Our target is an SH3b domain-containing protein from the Zoogloeaceae, and the sequence we use may be just one domain of it.

Here is the target: MPLLRRKLLPSLATTLLAFSGLTAGAAQAIEFRSLTEAAIVYDAPSTEGRRLFILRPGTPVEIVVTLDQWIKVREPSGSLSWIERRVLAKRRTLLVTAERAAIRREARDDAPLSFEAARNVVVELIEAPTLGWARVRHADGLEGYIRASDVWGL

And here is our starting design, a 65-residue minibinder: MIIYDPPPIFDGDNIDLDEEESDSILSNEKLLKLFDKAYKEAQKTTDKKEQKKIAKKFKKEVKSQ

Predicted starting complex, target first:
Amino acid sequence: MPLLRRKLLPSLATTLLAFSGLTAGAAQAIEFRSLTEAAIVYDAPSTEGRRLFILRPGTPVEIVVTLDQWIKVREPSGSLSWIERRVLAKRRTLLVTAERAAIRREARDDAPLSFEAARNVVVELIEAPTLGWARVRHADGLEGYIRASDVWGL
Amino acid sequence: MIIYDPPPIFDGDNIDLDEEESDSILSNEKLLKLFDKAYKEAQKTTDKKEQKKIAKKFKKEVKSQ
Repeated sequence: MPLLRRKLLPSLATTLLAFSGLTAGAAQAIEFRSLTEAAIVYDAPSTEGRRLFILRPGTPVEIVVTLDQWIKVREPSGSLSWIERRVLAKRRTLLVTAERAAIRREARDDAPLSFEAARNVVVELIEAPTLGWARVRHADGLEGYIRASDVWGL
Repeated sequence: MIIYDPPPIFDGDNIDLDEEESDSILSNEKLLKLFDKAYKEAQKTTDKKEQKKIAKKFKKEVKSQ
């Protein structure tokens, strides 16, 4: 009587389950969008919800939950709210959080200034950060490098 | 060279609506039109006291409805 058929199944199933955790980690990347226009944000995914804030054009937001017509976002103050999907764009922006940020011609502390920006200035992100410096552009067309620690939205 | 955008009208970069402003009878469209008018007016000056006056005018207008 062959006994080999009864013992082949249990050990293989156990090892396969351990691998699924690694693929889930890659899906957790933080995603940002920006407002194309001024918008009301709500406490529910409905225009009948309680009106919480008005966000100005260009404001960066973090995507938390995506529904068909509504997105739950985290805004720069850290609050959560619902916004209509149609007012968000993939264009990346950053909000200056330092009282006064230096935007430099090169990604180093001793480089000449291109411009300075006060707290709450919005700049476009044109290159992802490298070694703590992000390349940005102001609406006036000036470009340069800002420290990642001086902004929100990365 | 220094570049400043006008600060947001209220309390940082966003308008935080209080309970009375949130419960205003204004439609969402009218509320956003009032905000857009105030926001554009605020962008014409770098004077933070003037921007606060524009913000107070906006809040009064929302509440008077």

The site has three parts. The binder's first strand pairs with the target near E116, its second strand runs along target L52 to I54, and its second helix lies over target A38 to I40, beside R51.

Every structure here is a prediction, and every effect on binding is judged from those predicted complexes, with nothing measured. Each mutant is made from the incumbent, the best design so far, and its mutations are kept only if it does better. Mutations always refer to the binder, and because they come in threes, explanations are inferences.

We begin with G12S, N28T and L32Q, a mutant computed to be strongly unfavorable. Binder N28 normally hydrogen-bonds to target Y42, R51 and the T47 backbone, while binder L32 covers target A38, A39 and I40. Threonine may lack the reach, and glutamine brings a polar group to a greasy patch. The mutant has no reliable pose, so we cannot inspect its contacts.

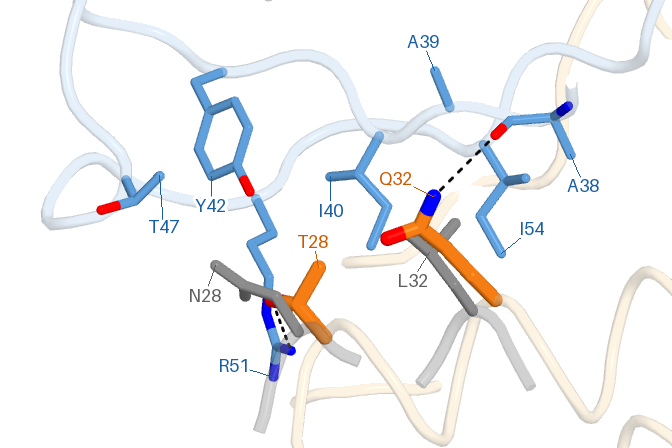
L32Q and N28T near target A38, I40, Y42 and R51, with old side chains gray, new ones orange and target residues blue. Here and below, any dashes link polar atoms that lie close in one sampled model; the text counts only contacts that most of the models share.

Y4V, D16W and E21D together are computed to be neutral. Valine only grazes target A118, where the tyrosine packed, and tryptophan gives up the aspartate's contact with target F53. Binder I15 also loses its backbone bond to target I54. The contacts don't explain why these losses cost so little.

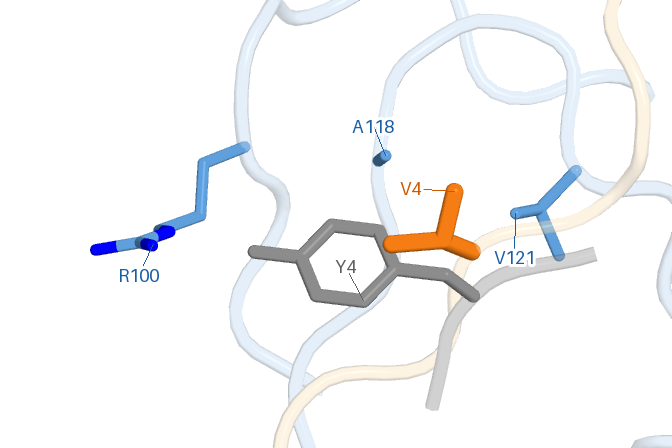
Y4V beside target R100, A118 and V121.

Next come D13V, D23E and E29K, computed to be highly unfavorable. Of the original residues, only D13 has a firm contact, against target L95 and N120. No trustworthy pose emerges for the mutant, so the cause remains open.

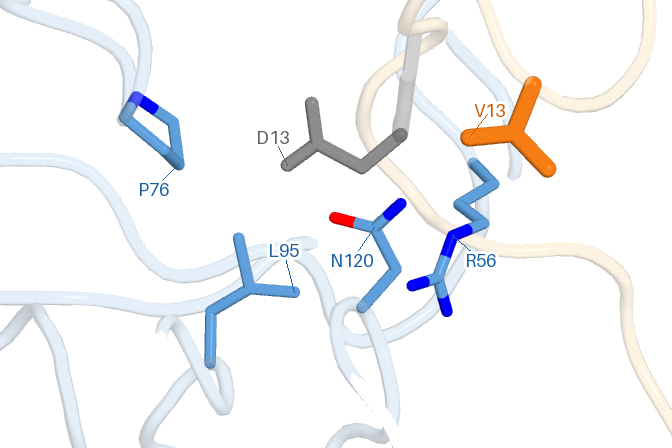
D13V near target R56, P76, L95 and N120, with the mutant laid onto the earlier pose.

With I2L, I15L and L32M, the computed effect is neutral. Binder L2 makes a backbone bond to target E116, and L15 keeps the backbone pairing with target I54 while adding packing there. Methionine stays on target A38 and I40, trading A39 for I54. These positions seem to tolerate a similar hydrophobic side chain.

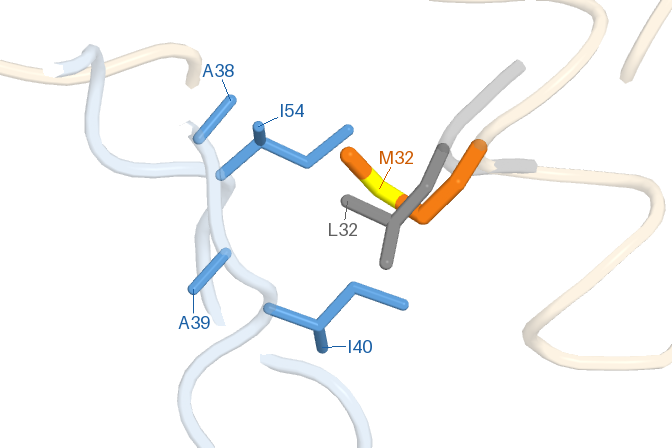
L32M among target A38, A39, I40 and I54.

The combination E21D, S22N and F35L is computed to be unfavorable. The binder's F35 ring spans target A38, I54 and R56, whereas leucine reaches only I54. Binder positions 22 and 24 also lose the bonds their backbones made to target R51. Either the thinner packing or the looser hold on that arginine could be responsible.

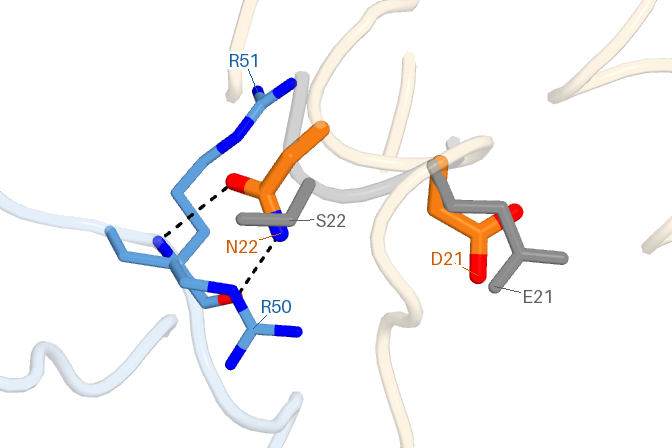
S22N and E21D beside target R50 and R51.

Now take D13K, N14F and N28L, which are computed to be unfavorable. Lysine and phenylalanine both find packing, but the hydrogen bond from binder position 14 to target E75 goes. Leucine still touches target I40, yet cannot make the asparagine's bonds to Y42, R51 and T47. Packing appears to be a poor substitute for that polar network.

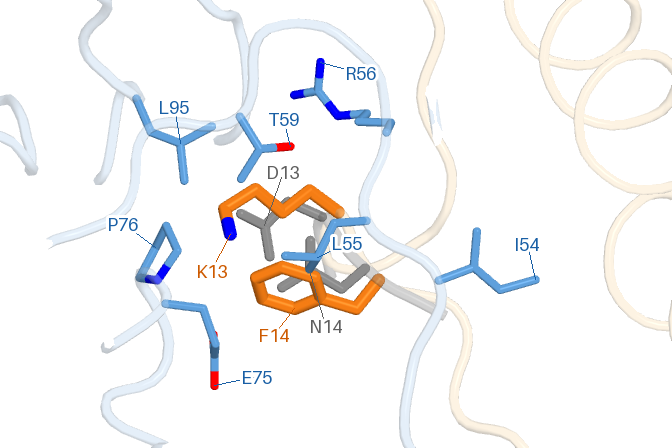
D13K and N14F near target L55, E75, P76 and L95.

For I2M, I3F and D5K, the computed result is no real change. Methionine pairs with target E116 and packs on L142. Phenylalanine moves from target F115 and H138 to R100 and the stretch from E116 to A118, while lysine keeps only a light touch on V121. The first strand seems able to exchange one set of contacts for another.

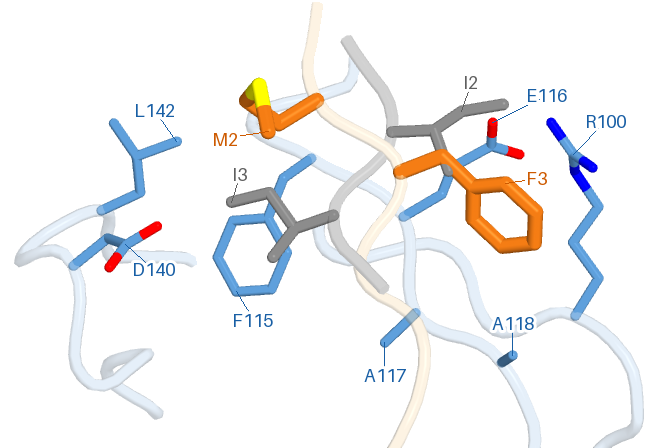
I3F and I2M near target R100, F115, E116 and L142.

N14G, L32I and K57R are computed to be favorable, and all three pass into the new incumbent. Glycine gives up packing on target L55 and the bond to E75, isoleucine stays on target A39 and I40, and binder R57 makes no lasting contact. The gains lie elsewhere: binder I15 packs on target I54, I3 pairs with target A118, and D5 reaches target H138. Perhaps glycine's flexibility lets the chain settle better, though we cannot isolate its effect.

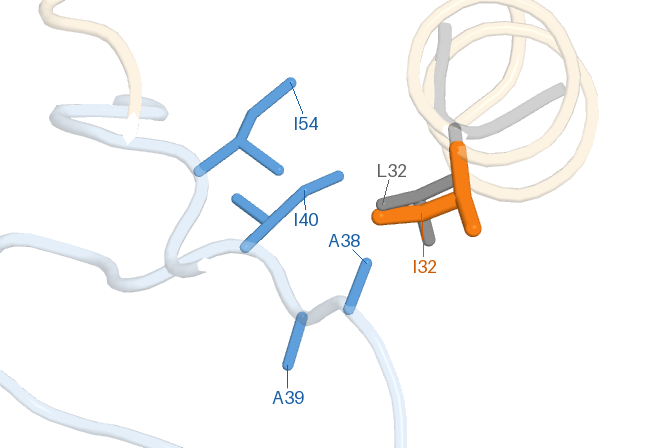
L32I beside target A38, A39, I40 and I54.

The mutant carrying P6A, E21D and S24N is computed to be unfavorable. Alanine gains packing on target N120 and V121, and aspartate forms a salt bridge with target R51. However, the backbone at binder position 24 lets go of R51, and the first strand's contacts rearrange. So a new salt bridge does not guarantee a better design.

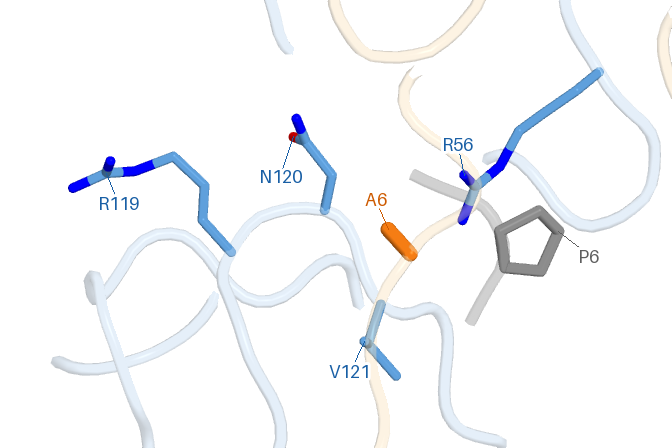
P6A near target R56, N120 and V121.

What about E21R, S24D and D36T? They are computed to be unfavorable. Position 24 loses its backbone bond to target R51, and the new arginine stays off the target, possibly repelled by R51. Threonine, like the aspartate before it, just brushes target A38. Farther away, binder D13 loses its bonds to target R56 and T59.

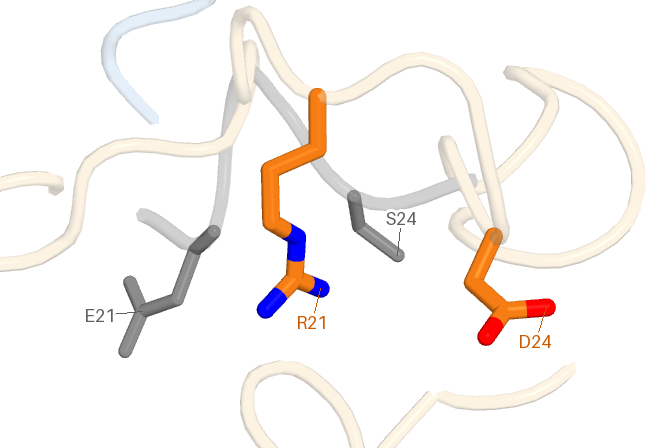
S24D and E21R, with the old binder laid onto the new pose and no target residue near enough to draw.

P6S, S22N and F35M are computed to be very unfavorable. Serine adds a hydrogen bond to target R56, and this time the asparagine preserves the bonds to target R51. Methionine, like leucine earlier, keeps target I54 but abandons A38 and R56. That repeated loss suggests a need for the broad ring, although both mutants also carry S22N.

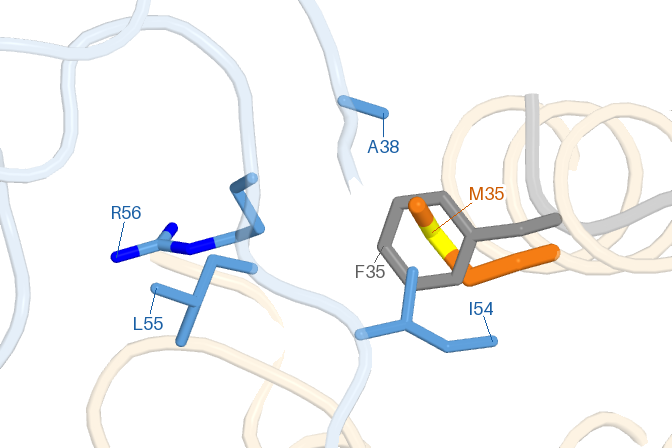
F35M against target A38, I54, L55 and R56.

We turn to I15F, L17A and S22A, computed to be strongly unfavorable. In the incumbent, binder I15 and L17 pair with the backbones of target I54 and L52, L17 packs along R51 to I54, and S22 holds R51. All three positions now lose steady contact, and the binder shifts. Shrinking the leucine plausibly removes an anchor for the strand pairing.

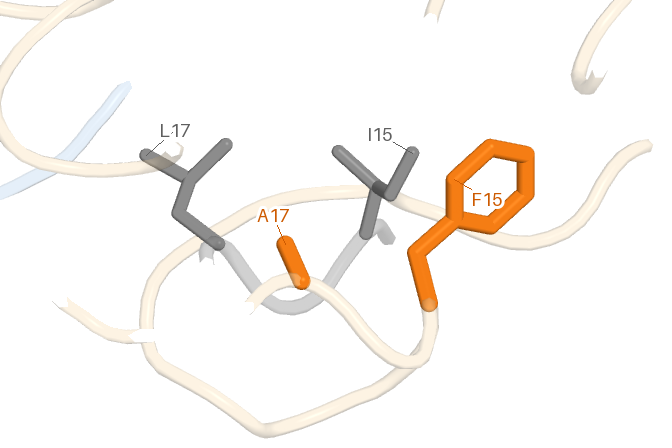
L17A and I15F, with the old binder laid onto the new pose and no target residue within drawing range.

D23P, L26I and L31I make a mutant computed to be unfavorable. Proline removes the aspartate's salt bridge to target R50, and neighboring binder S22 loses its bonds to target R51. Position 26 keeps its backbone bond to R51, but isoleucine at 31 no longer reaches target I54. New polar contacts to R51 from binder E19 and S24 apparently do not compensate.

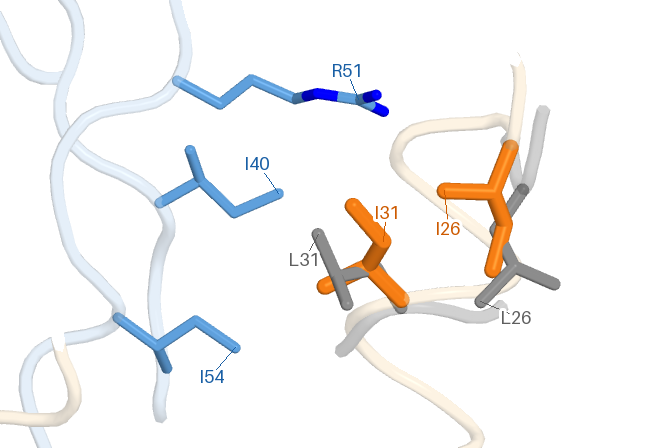
L31I and L26I near target I40, R51 and I54.

The computed effect of D5Y, D16Y and N28W is strongly unfavorable. Tyrosine at 5 loses the aspartate's bonds to target H138 and V122, while tyrosine at 16 still meets target F53. Tryptophan packs widely, on target I40, R51, F53 and I54, but the asparagine's hydrogen bonds vanish and the pose moves. This spot seems to suit a compact polar amide.

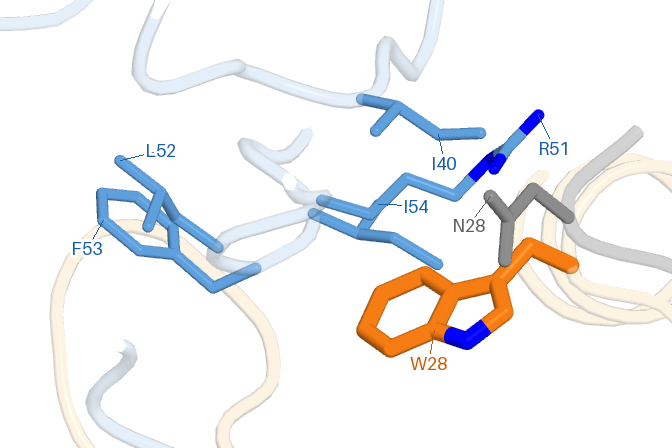
N28W near target I40, R51, F53 and I54, with the old binder laid onto the new pose.

Consider D13M, I15N and S22P, computed to be highly unfavorable. Methionine loses the aspartate's contacts with target L55, R56, T59 and P76. Asparagine no longer pairs with or packs on target I54, and proline, which has no backbone NH to donate, loses hold of target R51. The whole middle of the interface appears to loosen.

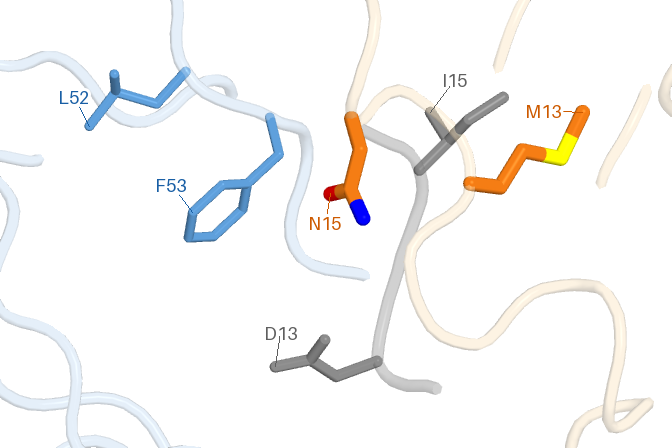
D13M and I15N near target L52 and F53, with the old binder laid onto the new pose.

D11S, D13I and D16E are computed to be favorable, and this mutant becomes the incumbent. Serine stays clear of the target, and glutamate keeps the contact with target F53. Isoleucine retains the backbone bond to target R56 and the packing on L55, T59 and P76, adds L95, and removes a negative charge from beside E75. That is attractive chemistry, but valine and methionine here belonged to poor mutants, so shape and accompanying mutations probably matter too. Meanwhile the first strand rearranges, bringing binder Y4 onto target F115.

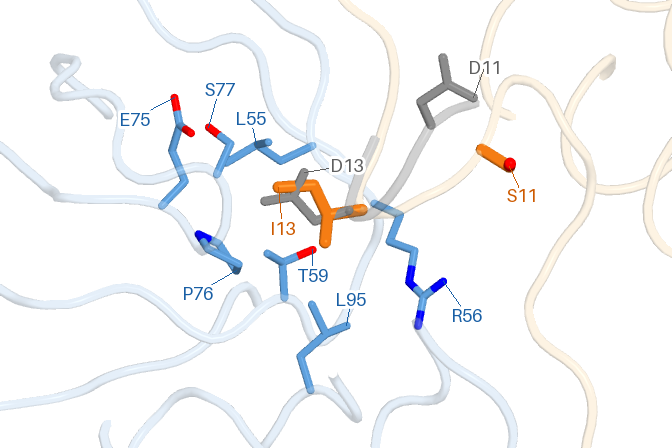
D13I and D11S near target L55, T59, E75, P76 and L95.

With D5R, P6L and I32D, the mutant is computed to be unfavorable. Arginine lands near target R100, and aspartate leaves the hydrophobic A39 and I40 patch to sit by target E37, so both face like charges. Leucine adds packing on target R56, but binder I13 loses its backbone bond there. Charge repulsion is a reasonable suspect.

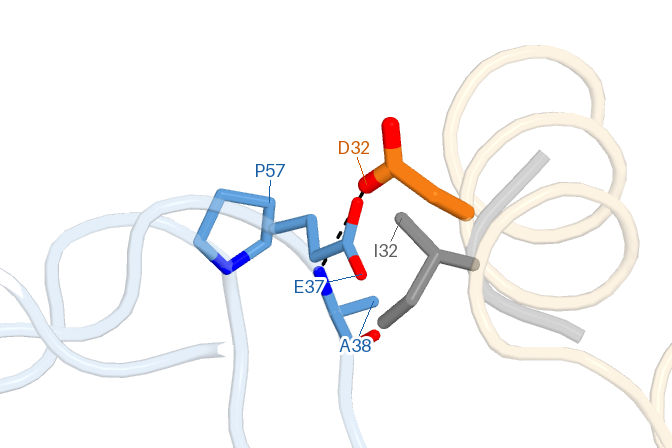
I32D near target E37, A38 and P57, with the old binder laid onto the new pose.

Y4E, I15F and E21D are computed to be unfavorable. In this incumbent, binder Y4 packs among target F115, V121, H138, D140 and L142, hydrogen-bonds to D140, and pairs with E116 and A118. Glutamate loses all of this, perhaps repelled by D140. Valine was tolerated earlier, when the tyrosine was far less engaged. Phenylalanine keeps the backbone bond to target I54 but loses the packing, and position 21 still only grazes target R51.

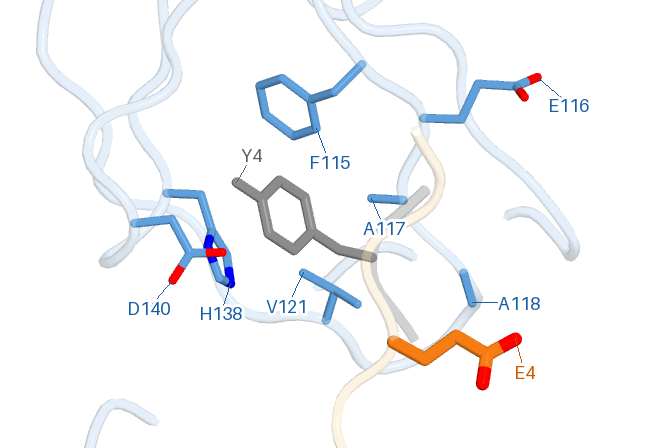
Y4E near target F115, E116, V121, H138 and D140.

The best design overall carries D11S, D13I, N14G, D16E, L32I and K57R. It is computed to be far more favorable than the start, with a confidently predicted interface.

Its sequence is: MIIYDPPPIFSGIGIELDEEESDSILSNEKLIKLFDKAYKEAQKTTDKKEQKKIAKRFKKEVKSQ

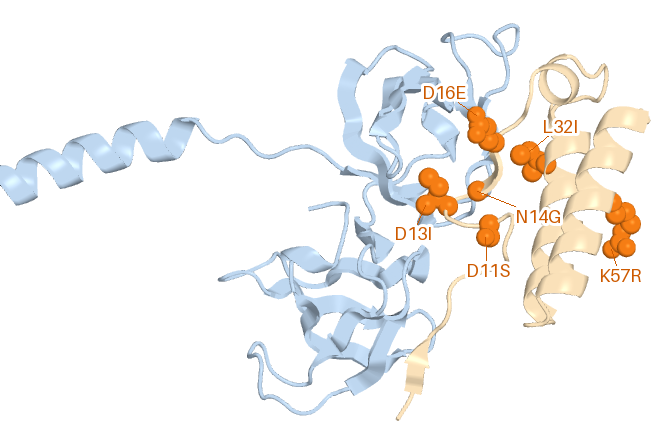
The final complex, with the target pale blue, the binder pale orange and side chains that differ from the start as orange spheres.

So what does this target want? The predictions favor backbone pairing in two places: binder positions 2 and 4 with target E116 and A118, and binder positions 13, 15 and 17 with target R56, I54 and L52. They favor tyrosine at 4 in this final pose, isoleucine at 13 next to glycine at 14, isoleucine or leucine at 15, and leucine at 17.

Around target R51, they favor the backbone bonds from binder S22, S24 and L26, with asparagine at 28 bridging R51 and Y42. Over target A38 to I40 and I54, they favor hydrophobic cover from leucine at 31, an aliphatic residue at 32 and phenylalanine at 35.

What they disfavor is like charges placed near target E37, R100 or D140, polar residues at binder positions 15 or 32, proline at 22 or 23, smaller side chains at 17 or 35, and trading the hydrogen bonds of N28 for bulk. Each of these lessons comes from mutations made in groups, and each awaits an experiment.